Scientist: The target is a YbaB/EbfC DNA-binding family protein: MDLNAAQQAFEANYQQDPRDGLTVTASTGDGELRVEVRHLDADGETRGFTVVAQPTEGEDKSAEDVGRDVAEVVERELAYGQLPARGEDGEYRRIVV

The starting design is an 82-residue minibinder: MNLERVARAADIVGVKHPDNPPIQFAVEDVLRLVRRIANTGDGSKKREYQADLRYDLAYLRDMVRKQGDARNVRAVERLLAQ

Structure prediction before any mutation:
């Protein structure tokens, strides 16, 4: 899978949420597309999650489908999900697509 | 962690809370990770996914707790204790 094409597809499909303090950053590396969603709330606390897409054995998804699927996960979590605090290890929740 | 028990517990939670989108999405995420762990041959990647599964189970537990479903909270906590 072409991860740069998947990132481009994500960016084409993700409707930027205008929420103050919210950043959504897509990148590729280490065999995955990674989208970091971070929200700095009014109390100065940063919350969020990271969506990752990795190649799966035997799966036949195009880069375009992967990017669209990642955008849908980001959007559903922003609309309906919770923005968790960092875990004990300092890491944000990872959602693997 | 026993993946068959995880999948069964997630399914039960999903059936109990059919009109709760955060719970439904968390159940989907858990079941996806169960499938990925079962299909991954690389030990390092498998361990990474197992850590991800623990986070998703903790997230699911928190969403179920908000609904006051103490029985399913305990069920998920038992999985996390494995």
């Amino acid at each position: 899978m072409d991860l740069n094409a998947a990132q481009q597809a994500f960016e084409a499909n993700y409707q930027q949420d205008p929420r103050d303090g919210l950043t959504v950053t897509a990148s590729t590396g280490d065999g995955e597309l990674r989208v970091e969603v971070r929200h700095l709330d009014a109390d100065g606390e940063t919350r969020g999650f990271t969506v990752v897409a990795q190649p799966t054995e035997g799966e036949d998804k195009s880069a375009e489908d992967v990017g669209r699927d990642v955008a849908e996960v980001v959007e559903r979590e922003l609309a309906y999900g919770q923005l968790p605090a960092r875990g004990e290890d300092g890491e944000y929740r990872r959602i693997v697509v | 962690m026993n993946l068959e028990r995880v999948a069964r517990a997630a399914d039960i939670v999903g059936v109990k809370h059919p009109d709760n989108p955060p719970i439904q999405f968390a159940v989907e995420d858990v079941l996806r990770l169960v499938r990925r762990i079962a299909n991954t041959g690389d030990g390092s990647k498998k361990r990474e996914y197992q850590a991800d599964l623990r986070y998703d189970l903790a997230y699911l537990r928190d969403m179920v707790r908000k609904q006051g479903d103490a029985r399913n909270v305990r069920a998920v906590e038992r999985l996390l204790a494995q």

Where do they meet?

Colleague: The binder's second helix lies against target helix residues R76 and Y80 and reaches the target's terminal V96 and V97. Its third helix faces target Q54, Q82, R93 and R94. All structures here are modeled, and every verdict on binding is computed from them rather than measured.

Scientist: What do P21Y, Y55D and Y59E do together?

Colleague: They give a large predicted loss. Originally P21 rests on target Y80, Y55 hydrogen-bonds to target D89, and Y59 lies against target Q82 and R93. The variant has no reliable placement, and no single swap can be blamed.

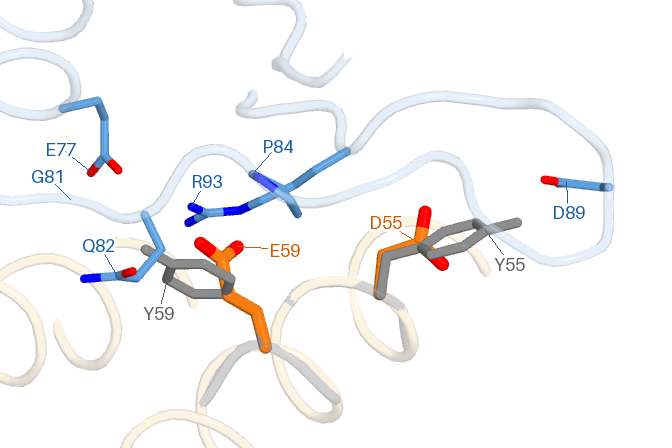
Y59E and Y55D overlaid on the earlier pose near target Q82, D89 and R93, with old side chains gray, new ones orange and target residues blue. Dashes in these pictures mark polar contacts in a single prediction; the description keeps to bonds found in a majority of the models.

Scientist: And Y55T, D56P and Y59R?

Colleague: Predicted binding is reduced. Both tyrosines go, along with D56, which forms a salt bridge with target R93. Proline may also distort the third helix, but the pose is too uncertain to tell.

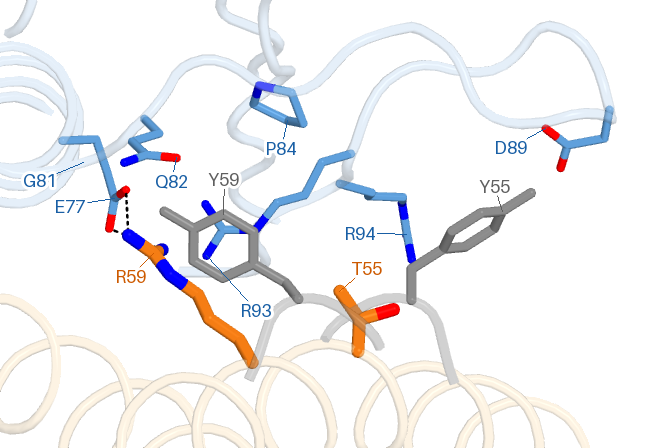
Y59R and Y55T near target Q82, D89 and R93.

Scientist: What about R32Y?

Colleague: The calculation disfavors it. Despite sitting near the like-charged target R76, binder R32 hydrogen-bonds to the backbone of target V96 and touches target V97. Tyrosine may not reproduce that hold, though its placement is unresolved.

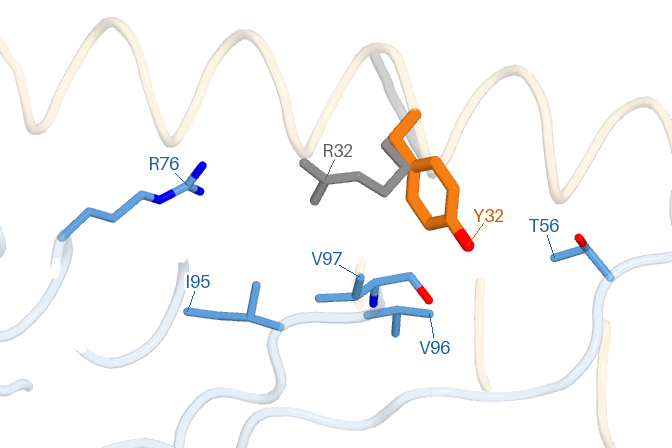
R32Y overlaid on the earlier pose near target R76, V96 and V97.

Scientist: How does Y59H fare?

Colleague: Predicted binding is improved, making this the running best. Histidine gives up tyrosine's contacts with target Q82 but stays against target R93 and adds a hydrogen bond to it. That seems to outweigh losing D56's salt bridge and M63's packing against target Q82.

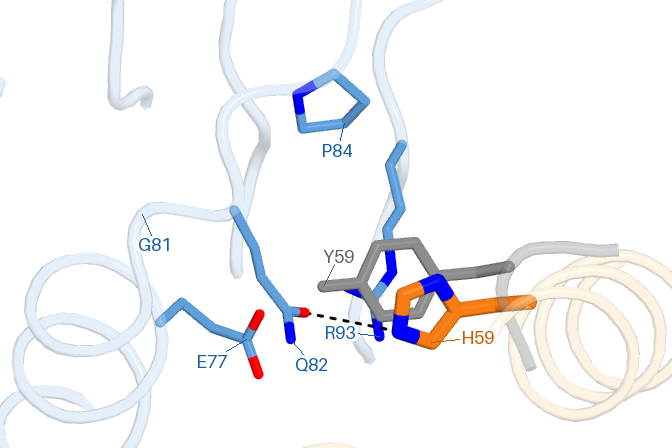
Y59H beside target Q82 and R93.

Scientist: With H59 carried forward, what does D52G do?

Colleague: It brings a predicted loss. D52 pairs with the charge of target R94 and touches target V96, whereas glycine has no side chain for either job. Binder E28 and R36 lose contacts too.

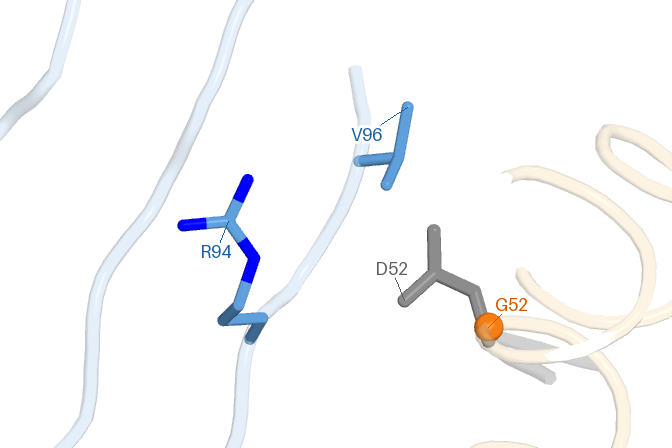
D52G beside target R94 and V96.

Scientist: And R36L?

Colleague: Predicted binding is weaker. R36 hydrogen-bonds to target T56 and to the target backbone at Q54 and V97. Leucine's side chain cannot, a plausible cause, although no dependable pose emerges.

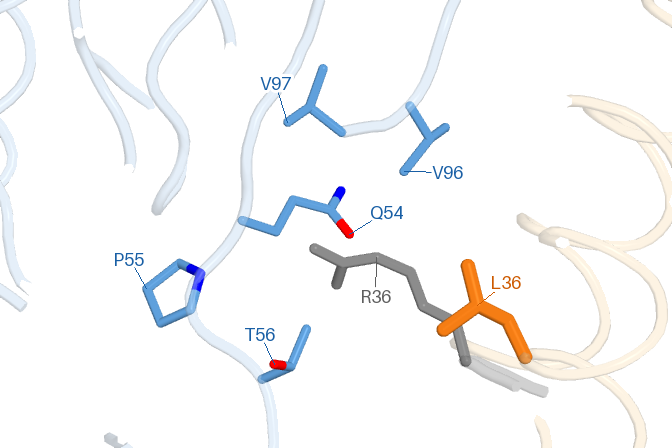
R36L near target Q54, T56 and V97.

Scientist: Suppose R36L comes with D29I and D52Y?

Colleague: Predicted binding is about unchanged, so the running best stands. I29 trades salt bridges with target R76 and R93 for packing against target I95. L36 touches target V96, and Y52 hydrogen-bonds to target R94. The companion swaps apparently offset R36L, perhaps through nonpolar contact, but their shares cannot be separated.

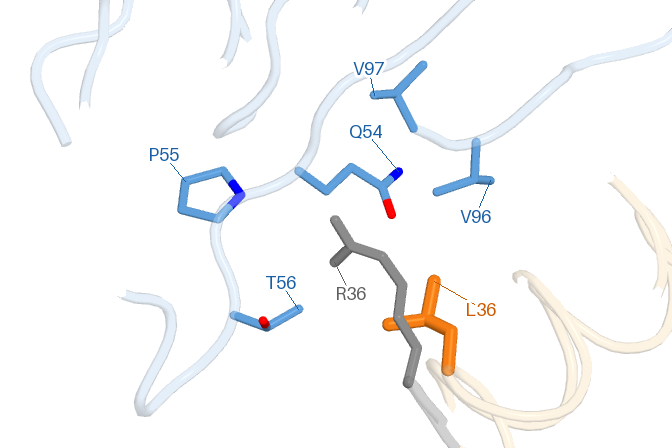
R36L near target Q54, V96 and V97.

Scientist: What happens with F25R?

Colleague: It is strongly disfavored. F25 lies against target R76 and Y80. Arginine would put a positive charge beside the former, which may be why the model finds no settled arrangement.

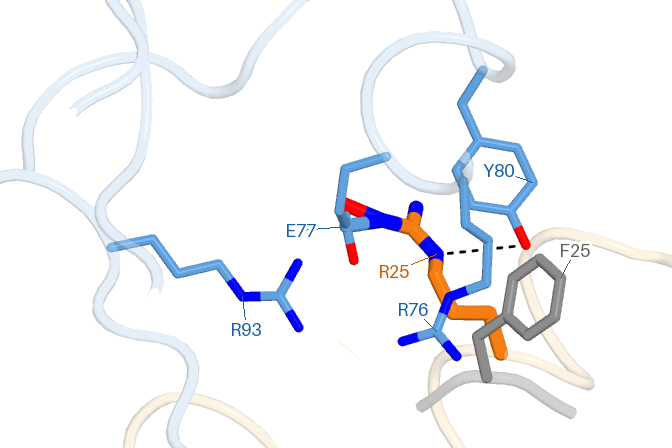
F25R near target R76, E77 and Y80.

Scientist: And M63L?

Colleague: Predicted binding is essentially level, and the swap is not kept. M63 only grazes target Q82 and leucine makes no lasting contact, so little seems at stake.

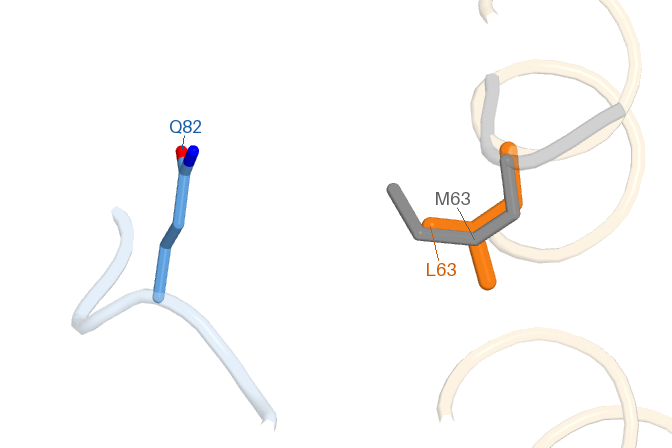
M63L near target Q82.

Scientist: What about P21V?

Colleague: That is a predicted loss. Valine still meets target Y80, but neighboring binder P22 no longer does. Proline's constrained backbone may position both residues against the ring.

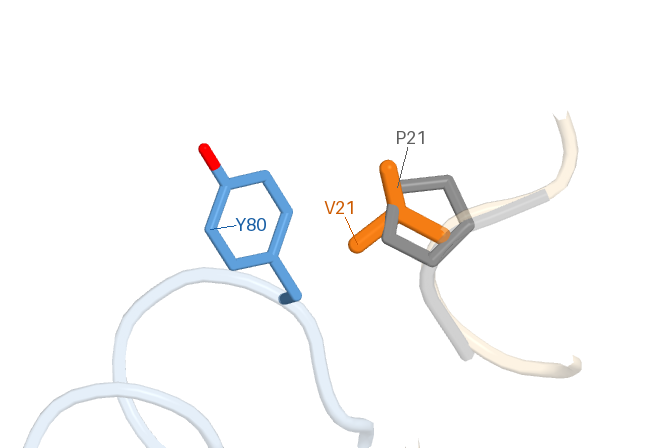
P21V beside target Y80.

Scientist: How do R32A, K45R and H59N fare?

Colleague: Predicted binding is much weaker, with no trustworthy pose. K45 only brushes target Q54, so removing R32's bond to the target backbone or H59's fit against target R93 seems the likelier cause, though neither is isolated.

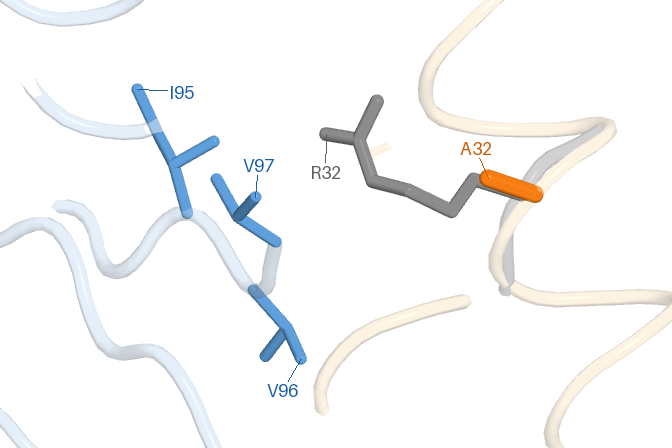
R32A overlaid on the earlier pose near target I95, V96 and V97.

Scientist: And F25Q?

Colleague: The predicted loss is large. The placement is uncertain, but glutamine is neutral, which suggests that losing phenylalanine's ring against target R76 and Y80 is costly even without charge repulsion.

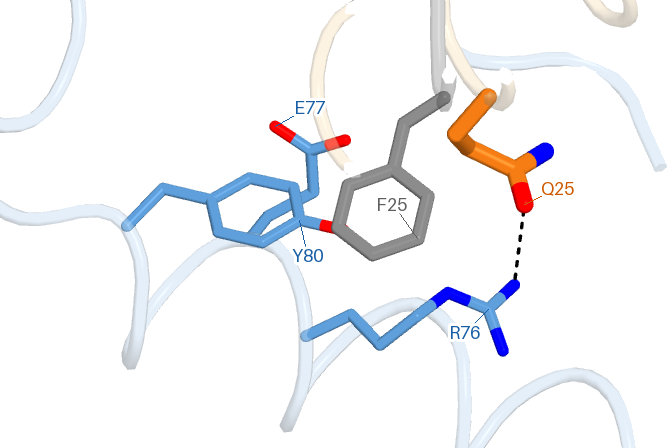
F25Q near target R76, E77 and Y80.

Scientist: What of F25H, R32K and H59F?

Colleague: The calculation disfavors them and cannot place the variant reliably. Histidine offers target Y80 a more polar ring, lysine has less reach toward target V96, and phenylalanine cannot keep H59's hydrogen bond to target R93. Any of these could matter.

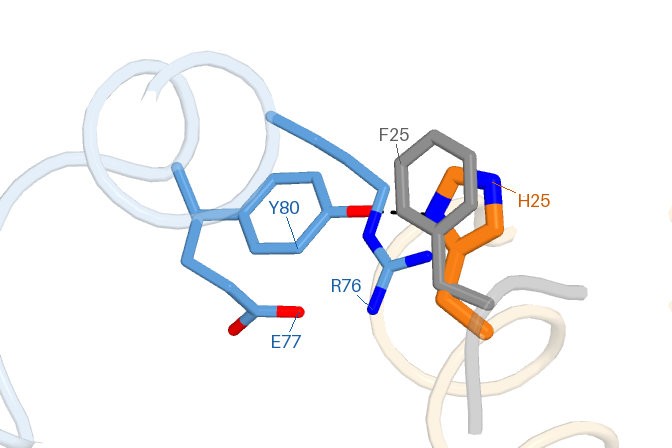
F25H near target R76, E77 and Y80.

Scientist: And F25I, L33F and D52A?

Colleague: Predicted binding is sharply reduced. The swaps remove the ring against target Y80, enlarge the side chain on target V96 and delete the charge paired with target R94. Without a credible pose, the cause stays open.

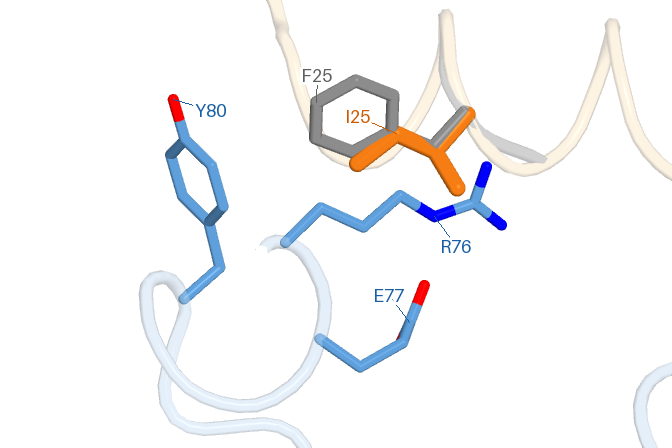
F25I overlaid on the earlier pose near target R76 and Y80.

Scientist: What does F25S do?

Colleague: Predicted binding is weaker. Serine still touches target R76 and Y80, even hydrogen-bonding to the latter, and binder P21 and Y55 gain contacts. However, E28 loses its salt bridge to target R76, and a small hydroxyl probably cannot replace a broad aromatic surface.

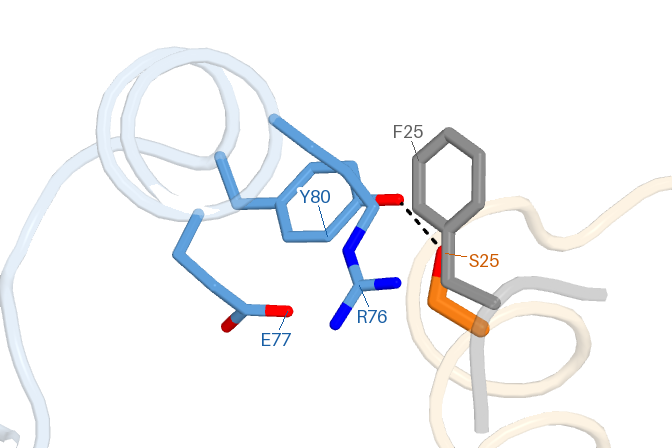
F25S near target R76, E77 and Y80.

Scientist: How about D56N?

Colleague: It gives a large predicted gain and becomes the running best. With H59 present, D56 merely skims target R94. Asparagine lies against target R93 and hydrogen-bonds both to it and to the backbone of target R94. An amide can donate hydrogen bonds as well as accept them, which likely suits this spot. Elsewhere, binder E48 gains a salt bridge to target R94, while E28 loses its own to target R76.

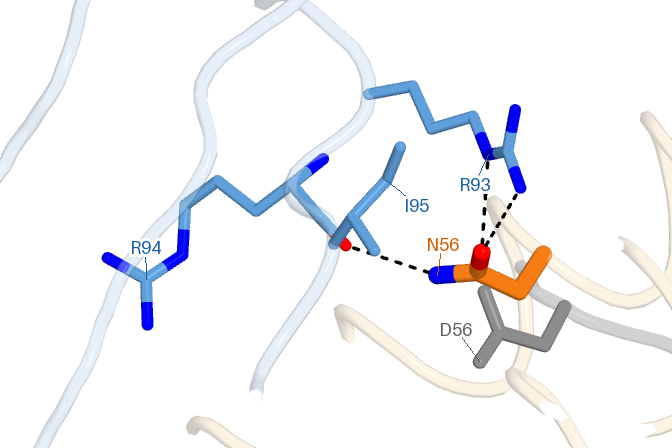
D56N beside target R93, R94 and I95.

Scientist: Keeping N56 and H59, what about K45R, Y55G and M63L?

Colleague: Predicted binding is stronger, so all three join the running best. R45 now rests against target Q54, and binder P22 and H59 gain contacts with target Q82 as L63 eases away from it. Yet G55 abandons tyrosine's broad contact with the target stretch from G87 to R93. The contacts don't clearly explain the gain, and no one swap earns the credit.

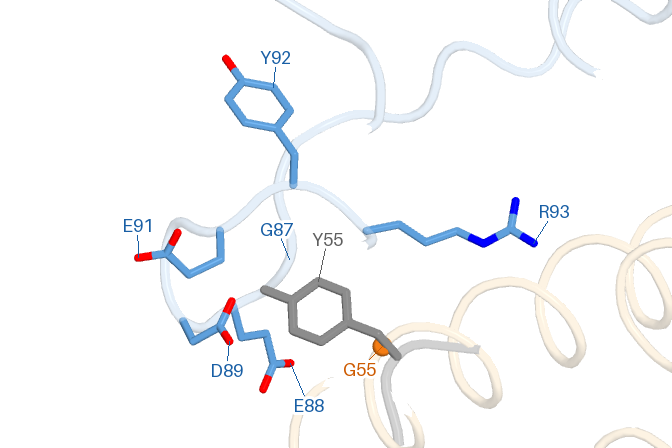
Y55G near target G87, D89, E91, Y92 and R93.

Scientist: From there, what do L33V, E48D and L63F do?

Colleague: They are heavily disfavored. V33 still touches target V96 and F63 leans on target Q82, but the shorter D48 loses the salt bridge to target R94. Binder P22 and H59 also let go of target Q82. Lost reach and crowding are both possible causes.

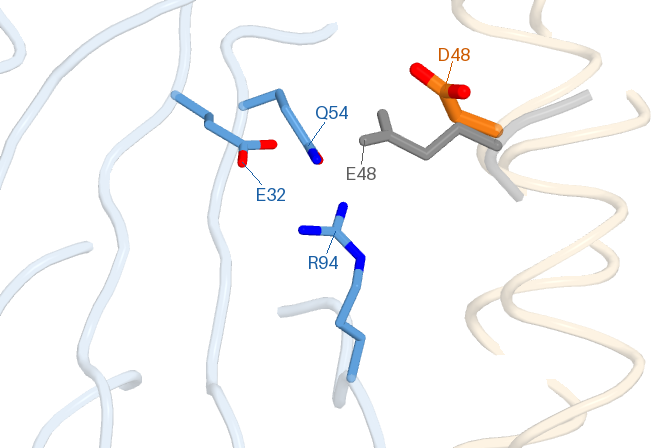
E48D near target E32, Q54 and R94.

Scientist: Which design comes out best overall?

Colleague: The one carrying K45R, Y55G, D56N, Y59H and M63L, with predicted binding far stronger than the start's and a confidently modeled interface: MNLERVARAADIVGVKHPDNPPIQFAVEDVLRLVRRIANTGDGSRKREYQADLRGNLAHLRDLVRKQGDARNVRAVERLLAQ

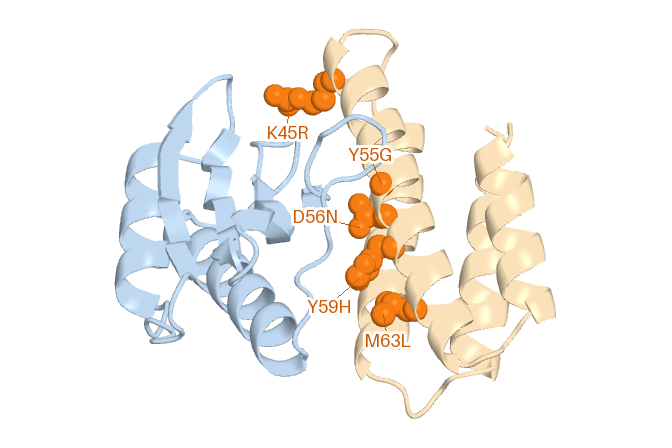
The final complex, with the target pale blue, the binder pale orange and side chains that differ from the start as orange spheres.

Scientist: So what does this target want from a binder?

Colleague: On the second helix, the predictions favor proline at 21 and phenylalanine at 25 against target Y80, and arginines at 32 and 36 to hydrogen-bond with the backbone at the target's end. On the third, they favor neutral hydrogen-bonding partners for target R93, namely asparagine at 56 and histidine at 59. Target R94 is met by aspartate at 52 and glutamate at 48, though the evidence for 48 comes only from combined swaps.

They disfavor small, polar or charged replacements at 25, glycine at 52, and removing either arginine on its own, although a more nonpolar set at 29, 36 and 52 comes out about even. Position 63 accepts methionine or leucine, and 55 can do without its tyrosine, at least alongside the other retained swaps.